# Fitting a minibinder to an Acinetobacter SseB domain protein

An exposed strand edge needs backbone hydrogen bonds, nonpolar patches need cover, and charged side chains need water or a partner. This site, on an SseB protein N-terminal domain-containing protein from Acinetobacter, poses all three problems to a 92-residue minibinder. Nothing here is measured in a lab: structures and outcomes both come from computer prediction.

Target sequence: MSNPHLDALFQQAAENPENTPEFLKQLLLSDIYCLGLAQANGRIQFRMLQTEHGEQAIPFFLSSETIRADLGAGEPYMSMPARKLLEMTQGAILVLNPTSSYSKEFSADEIEFLLQAEFA

Starting binder: MAEEEEGDERLILHDLEIDLDDDDDDDDIYLTFEFDENGRIKRVKLRRRNSDEEEEVPIRFRTREVRFPARRWLRFSWLDELRRYMRRHRRR

This is the structural model for those sequences.
Amino acid sequence: MSNPHLDALFQQAAENPENTPEFLKQLLLSDIYCLGLAQANGRIQFRMLQTEHGEQAIPFFLSSETIRADLGAGEPYMSMPARKLLEMTQGAILVLNPTSSYSKEFSADEIEFLLQAEFA
Amino acid sequence: MAEEEEGDERLILHDLEIDLDDDDDDDDIYLTFEFDENGRIKRVKLRRRNSDEEEEVPIRFRTREVRFPARRWLRFSWLDELRRYMRRHRRR
Repeated sequence: MSNPHLDALFQQAAENPENTPEFLKQLLLSDIYCLGLAQANGRIQFRMLQTEHGEQAIPFFLSSETIRADLGAGEPYMSMPARKLLEMTQGAILVLNPTSSYSKEFSADEIEFLLQAEFA
Repeated sequence: MAEEEEGDERLILHDLEIDLDDDDDDDDIYLTFEFDENGRIKRVKLRRRNSDEEEEVPIRFRTREVRFPARRWLRFSWLDELRRYMRRHRRR
């Protein structure tokens, strides 16, 4: 349930912006993890971040191990292709690895660029 | 999410439930989130892959606070580097 290669690429991109294209290419080819679960009664449950000012963002993680370590072993999560998450959450702010030392907020402009760009 | 908000924030988790019709095509569904001026979800719209038709779906929040200290969110943009990369490599 982890992707050590993707984790290393993210850290490299966080440390040096020249590495961002390599990370983002691999991210868009990868599954990622978001909080919540699909319920059998036709409902989908997402878990959102909210700041003390009421702003809401969609968290996602590169590995389920980070979720278990930082939010608890019983925290429900779903796996999906990263591109699907970006496509289904247009207009939203996304936050990658919000509980980690390295985290990244993705703005709507960045998401739009990623969906229209042809990296691979 | 102004840059003046860095540091010291606490993050709260809220459950968001989205009610879908029990129609057949779960794999072809796309959701679009709309936010109000305060950054809260206002509306969720559903679209099928093979249709241009959008429909608003019911959403429901259940307040369930799980608080943890905010790590520092890196709010820098990668757009300048990405644009530079695409200009150099768009003709492979």

Each step makes substitutions in the current lead, the best binder so far. Residues belong to the binder unless identified as the target's.

## The first strand, the helix and the loops

Q: What do L13Y in the first strand and E81Q in the helix do?

A: The variant scores about level with the starting design, which remains the current lead. L13 rests on target R47, and the larger tyrosine also reaches target L35 and L49. Q81 keeps target P17 but loses target E18. A wider contact at one spot need not improve the whole.

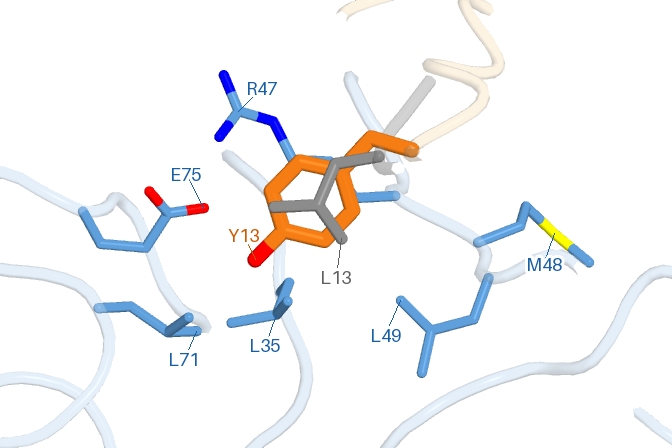
L13Y near target L35, R47 and L49, with the old side chain gray, the new one orange and target residues blue. Only one of the repeated predictions is pictured each time, with dashes for its possible hydrogen bonds; only those that persist from model to model count as bonds in the text.

Q: How do the loop substitution R72L and the helix substitution M86R fare?

A: Predicted binding hardly moves, and neither is kept. L72 pairs its backbone with target S101 and S103 and leans on target Y102. R86 retains target F113 but trades packing against target F119 for a hydrogen bond to target Q116, possibly an even exchange.

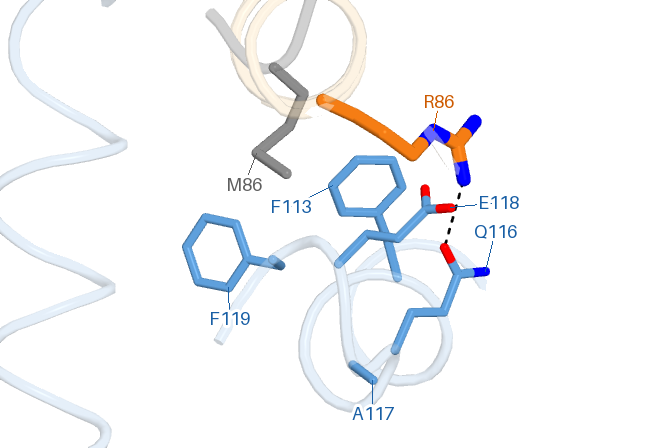
M86R beside target F113, Q116 and F119.

Q: What about L11Y in a loop with L16R in the first strand?

A: This is a poorer predicted binder. In the current lead, L11 covers target L49, while L16 lies against target M48 and pairs backbones with target F46. The variant cannot be placed reliably, so its contacts are unknown. A charge beside those nonpolar residues is one plausible cost.

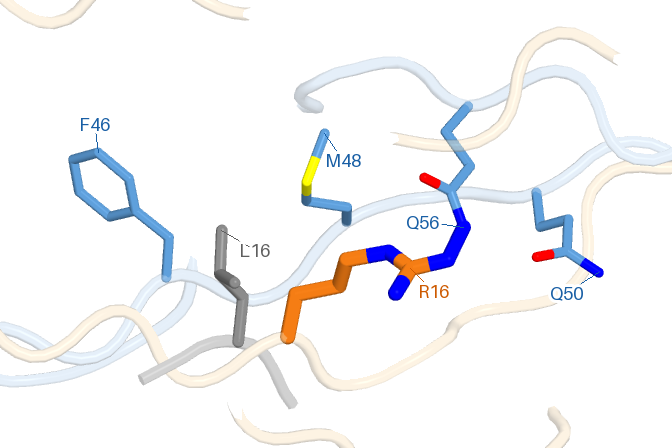
L16R with target F46, M48, Q50 and Q56.

Q: What happens with D26I and R64M, both in loops?

A: The pair outperforms the starting design in silico and becomes the current lead. D26 has no steady partner, whereas I26 nestles against target I44 and M88. R64 puts a positive charge near target R47, and M64 replaces that with packing. Added nonpolar contact and relieved repulsion are both reasonable explanations, and this step cannot separate them.

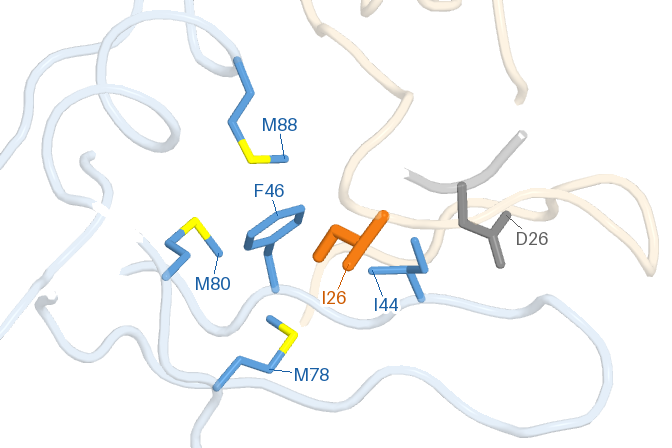
D26I near target I44 and M88, with the old binder laid onto the new pose.

## The second strand and other nonpolar contacts

Q: How does the design respond to L31I and F33V in the second strand?

A: It scores below the current lead. I31 keeps its backbone bonds but shifts its packing from target F46 to M88. F33 spans target I58, T89 and A92, while valine reaches only the last of these and loses the backbone pairing with target Q90. The smaller side chain probably leaves this patch underfilled, though L31I may contribute.

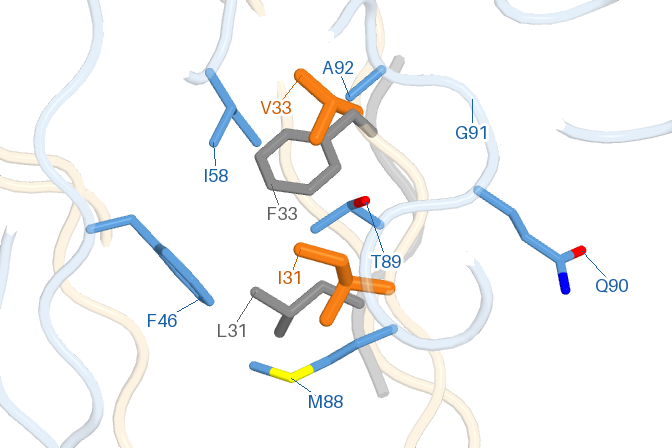
L31I and F33V among target F46, I58, M88, T89 and A92.

Q: What comes of F68Q in a loop and L79Y in the helix?

A: The result is a computed tie, so the current lead stays. F68 lies on target T99, whereas glutamine only grazes target D70 and L71. L79 touches target D109, E110 and F113, and tyrosine narrows this to the glutamate, adding a hydrogen bond through its own backbone.

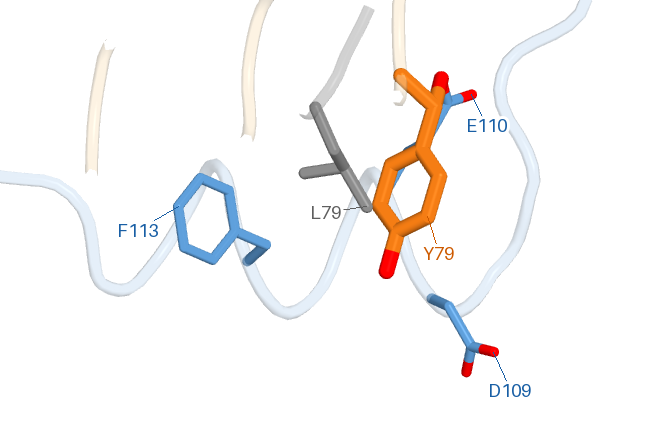
L79Y beside target D109, E110 and F113.

Q: And F33T, together with Y85L in the helix?

A: These are predicted to diminish binding sharply. They remove the ring covering target I58, T89 and A92 and the ring resting on target P21. No dependable pose emerges, so lost packing on two separate patches is only an inference.

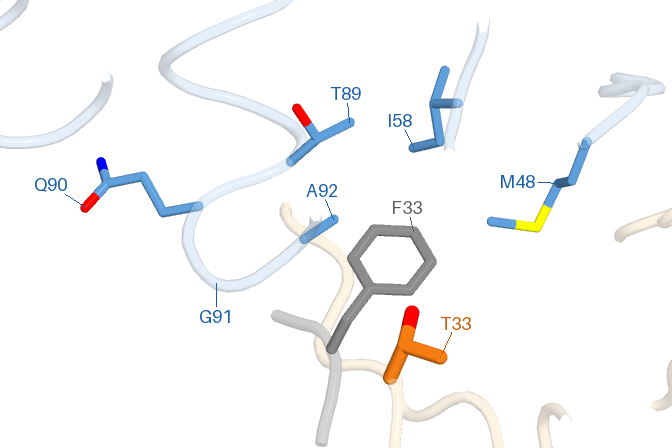
F33T with target I58, T89, Q90 and A92.

Q: Do the loop substitutions I41L and F76R change anything?

A: Very little in silico, and neither is carried forward. L41 still meets target M48 and keeps its backbone bond to target Q56, though it no longer packs there. R76 preserves the backbone bond to target K104 and adds contact with target P17. Bonds made by the backbone may explain this tolerance.

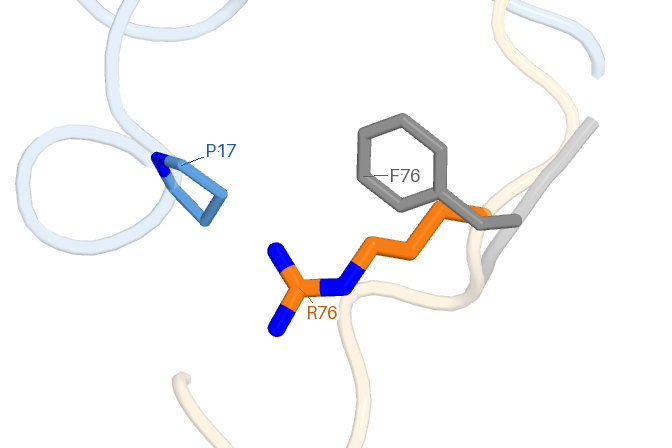
F76R near target P17.

Q: What if F33T comes with E17N in the first strand?

A: The variant underperforms in silico. Position 17 only brushes target R43, I44 and Q45 either way. T33 gives up the phenylalanine's packing and its backbone pairing with target Q90, making it the likelier cause. Like valine, threonine appears too short for this patch.

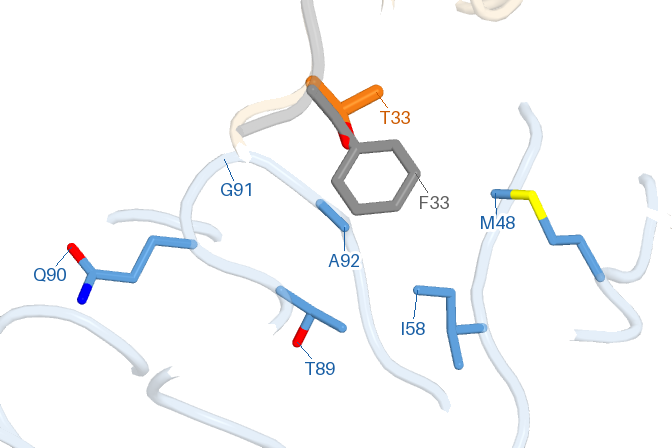
F33T facing target I58, T89, G91 and A92.

Q: How does L16R fare alongside F61L in the fourth strand?

A: It scores far below the current lead. L16 normally sits against target M48, and F61 merely skims target Q56. The variant's placement is too uncertain to read. Both designs carrying R16 fall back, which suggests that charge suits this position poorly, although it is never tested alone.

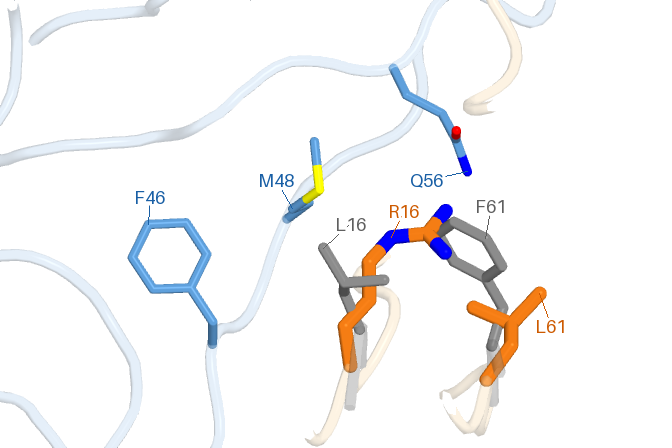
L16R and F61L with target F46, M48 and Q56.

## The helix face and surrounding positions

Q: What follows from L16Y combined with L82N in the helix?

A: A poorer predicted binder results. Y16 maintains the strand pairing and packs against target F46 as well as M48. L82 fits among target P21, L24, F113 and F119, but asparagine abandons them for target T20. A polar amide facing that oily surface is the more likely liability.

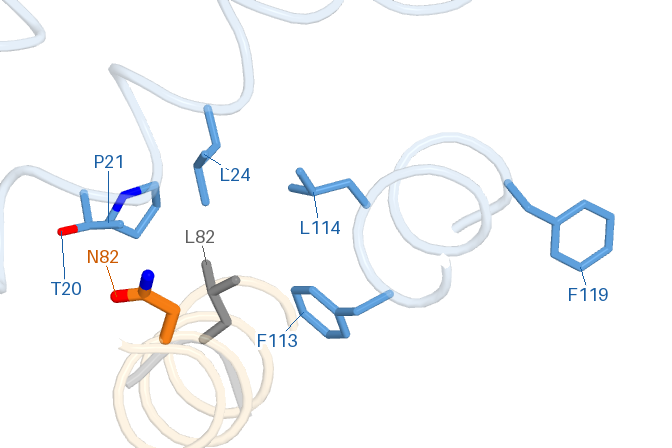
L82N among target T20, P21, L24, F113 and F119.

Q: Where do the loop substitutions N38S and W73Y leave the design?

A: It scores much as before, and both are set aside. Position 38 stays at the fringe. Y73 holds target V95 and S103 but loses the tryptophan's contacts with target L49, T51 and P98. The contacts do not explain why this costs so little.

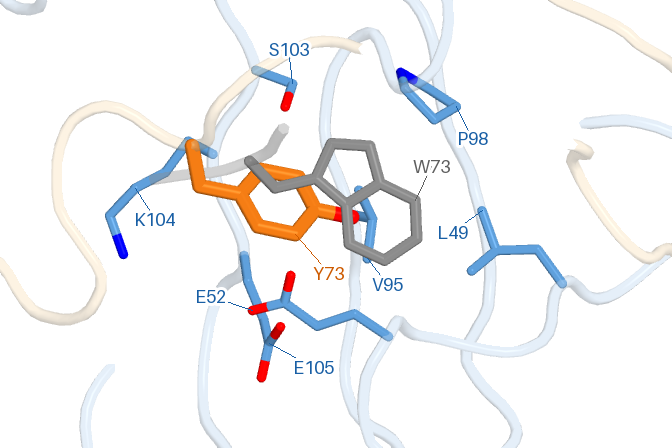
W73Y near target L49, V95, P98 and S103.

Q: What is the effect of I29A in the second strand with L79W?

A: Together they are predicted to diminish binding. A29 keeps the backbone bond to target K84 but no longer reaches target M88. W79 meets the same target residues as leucine. Lost cover over the methionine may be responsible, though the bulk of tryptophan cannot be excluded.

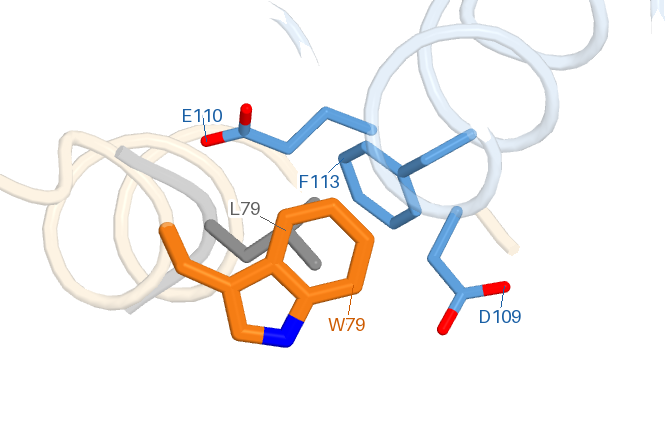
L79W against target D109, E110 and F113.

## The strand edges and the rim

Q: What do H14V in the first strand and L79I bring?

A: There is no clear predicted change, and the current lead stands. V14 keeps the backbone pairing with target M48 but cannot make histidine's hydrogen bond to target Q50. I79 stays on target E110 and F113 while leaving target D109.

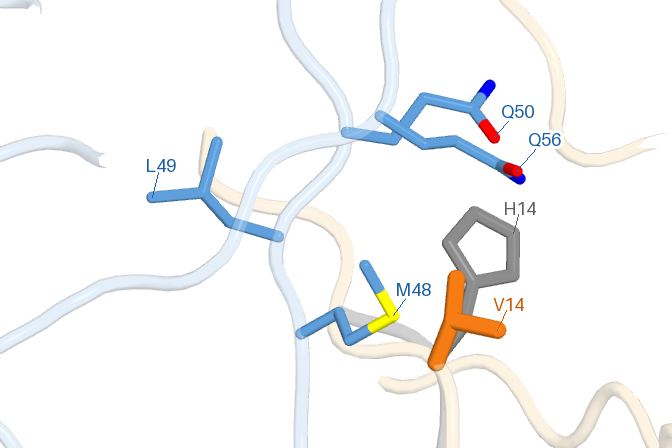
H14V beside target M48 and Q50.

Q: And H14V with F35K in the second strand?

A: This design scores far above the current lead and replaces it. V14 now packs against target Q50 instead of hydrogen bonding to it. F35 rests on target A92, whereas lysine donates a hydrogen bond to the backbone of target G91. Since H14V gives no gain with L79I, F35K or the combination probably matters. Contacts also shift elsewhere, with L11 moving from target L49 to T51 and L31 gaining target M88.

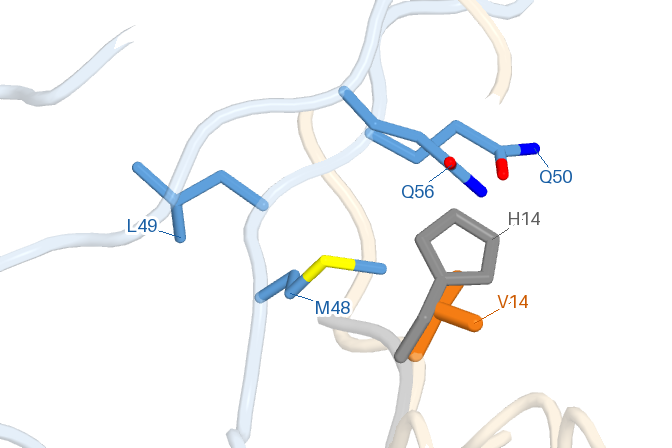
H14V with target M48, L49, Q50 and Q56.

Q: How do L11V and the first-strand substitution D15L turn out?

A: They make a much poorer predicted binder. Position 11 touches target T51 in both forms. D15 lies against target Q45 and forms a salt bridge with target R47, which leucine scarcely reaches. Losing that charge pair is the most plausible cause.

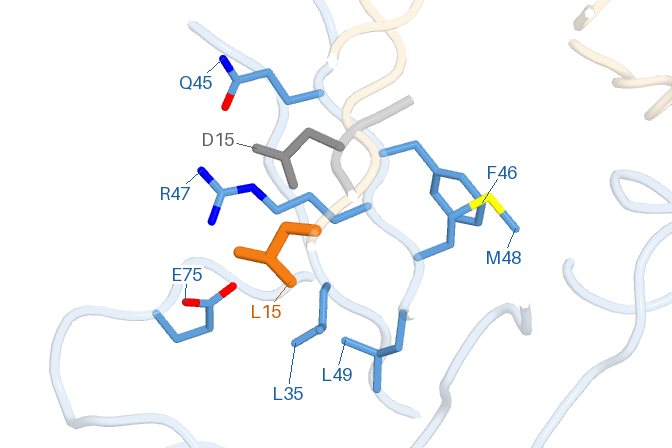
D15L near target Q45 and R47.

Q: What happens with R71I and R74's introduction by L74R, in the loop before the helix?

A: The pair is predicted to boost binding and joins the current lead. R71 pairs backbones with target P98, whereas I71 packs against target L49 and P98, and R72 takes over the pairing. R74 keeps leucine's contacts with target S103 and E105 and adds hydrogen bonds to target S101 and S103. Each side chain seems well matched to its surroundings, but their effects are not separated.

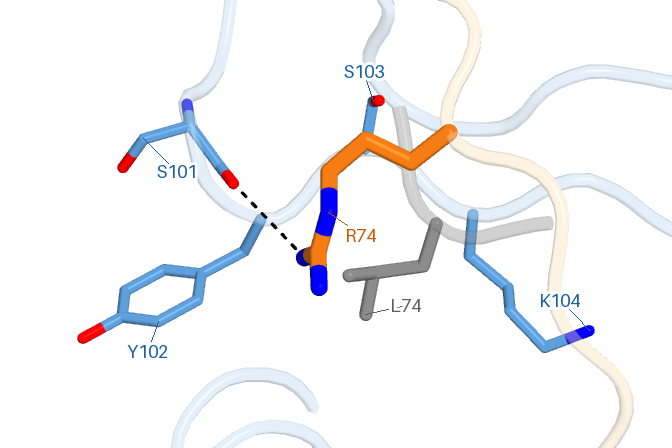
L74R alongside target S101, Y102, S103 and K104.

Q: What do E17T in the first strand and M86Q in the helix do?

A: The variant performs about equally in silico and is not adopted. T17 stays against target R43 and adds a hydrogen bond to target Q45. Q86 keeps target F113 but exchanges packing on target E118 and F119 for hydrogen bonds to target Q116 and E118. Such bonds may gain little because they compete with water.

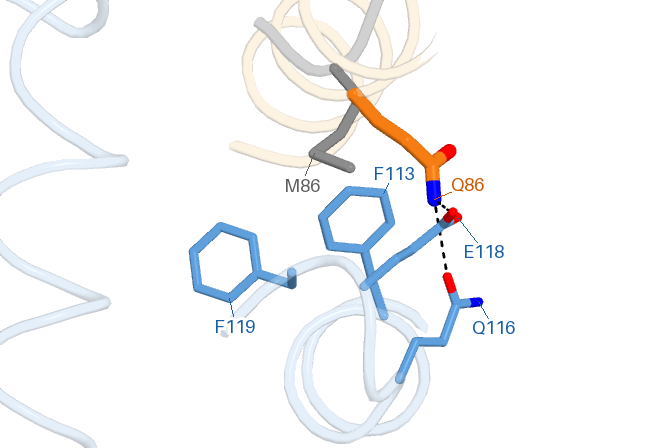
M86Q among target F113, Q116, E118 and F119.

## The whole interface

The best design carries D26I, R64M, H14V, F35K, R71I and L74R. It scores far above the start, and its interface is predicted with confidence.

Final binder: MAEEEEGDERLILVDLEIDLDDDDDIDDIYLTFEKDENGRIKRVKLRRRNSDEEEEVPIRFRTMEVRFPAIRWRRFSWLDELRRYMRRHRRR

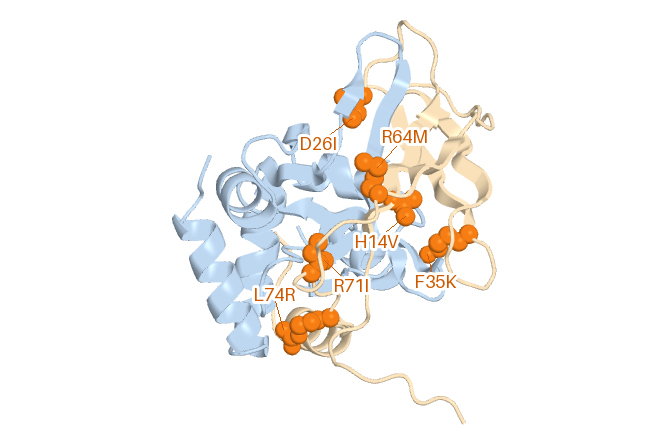
The final complex, with the target pale blue, the binder pale orange and side chains that differ from the start as orange spheres.

The predictions favor a binder that pairs backbones along two stretches of the target: binder residues 12 to 20 with target G42 to Q50, and L31 and F33 with target M88 and Q90. Around that frame they favor nonpolar side chains, with L16 on target M48, I26 and I29 on target M88, a large ring at position 33 and I71 on target L49 and P98. On the target's helices, L82 covers a hydrophobic patch, and W78 makes broad contact, although it is never varied.

The favored polar residues have specific partners: D15 with target R47, K35 with the backbone of target G91, and R74 with that of target S101. Positions 17, 38, 76 and 86 appear more forgiving. Because substitutions come in pairs, these assignments remain inferences. On that footing, the predictions argue against shrinking positions 29 or 33, placing arginine at 16 or 64, making 82 polar, or removing the acid at 15.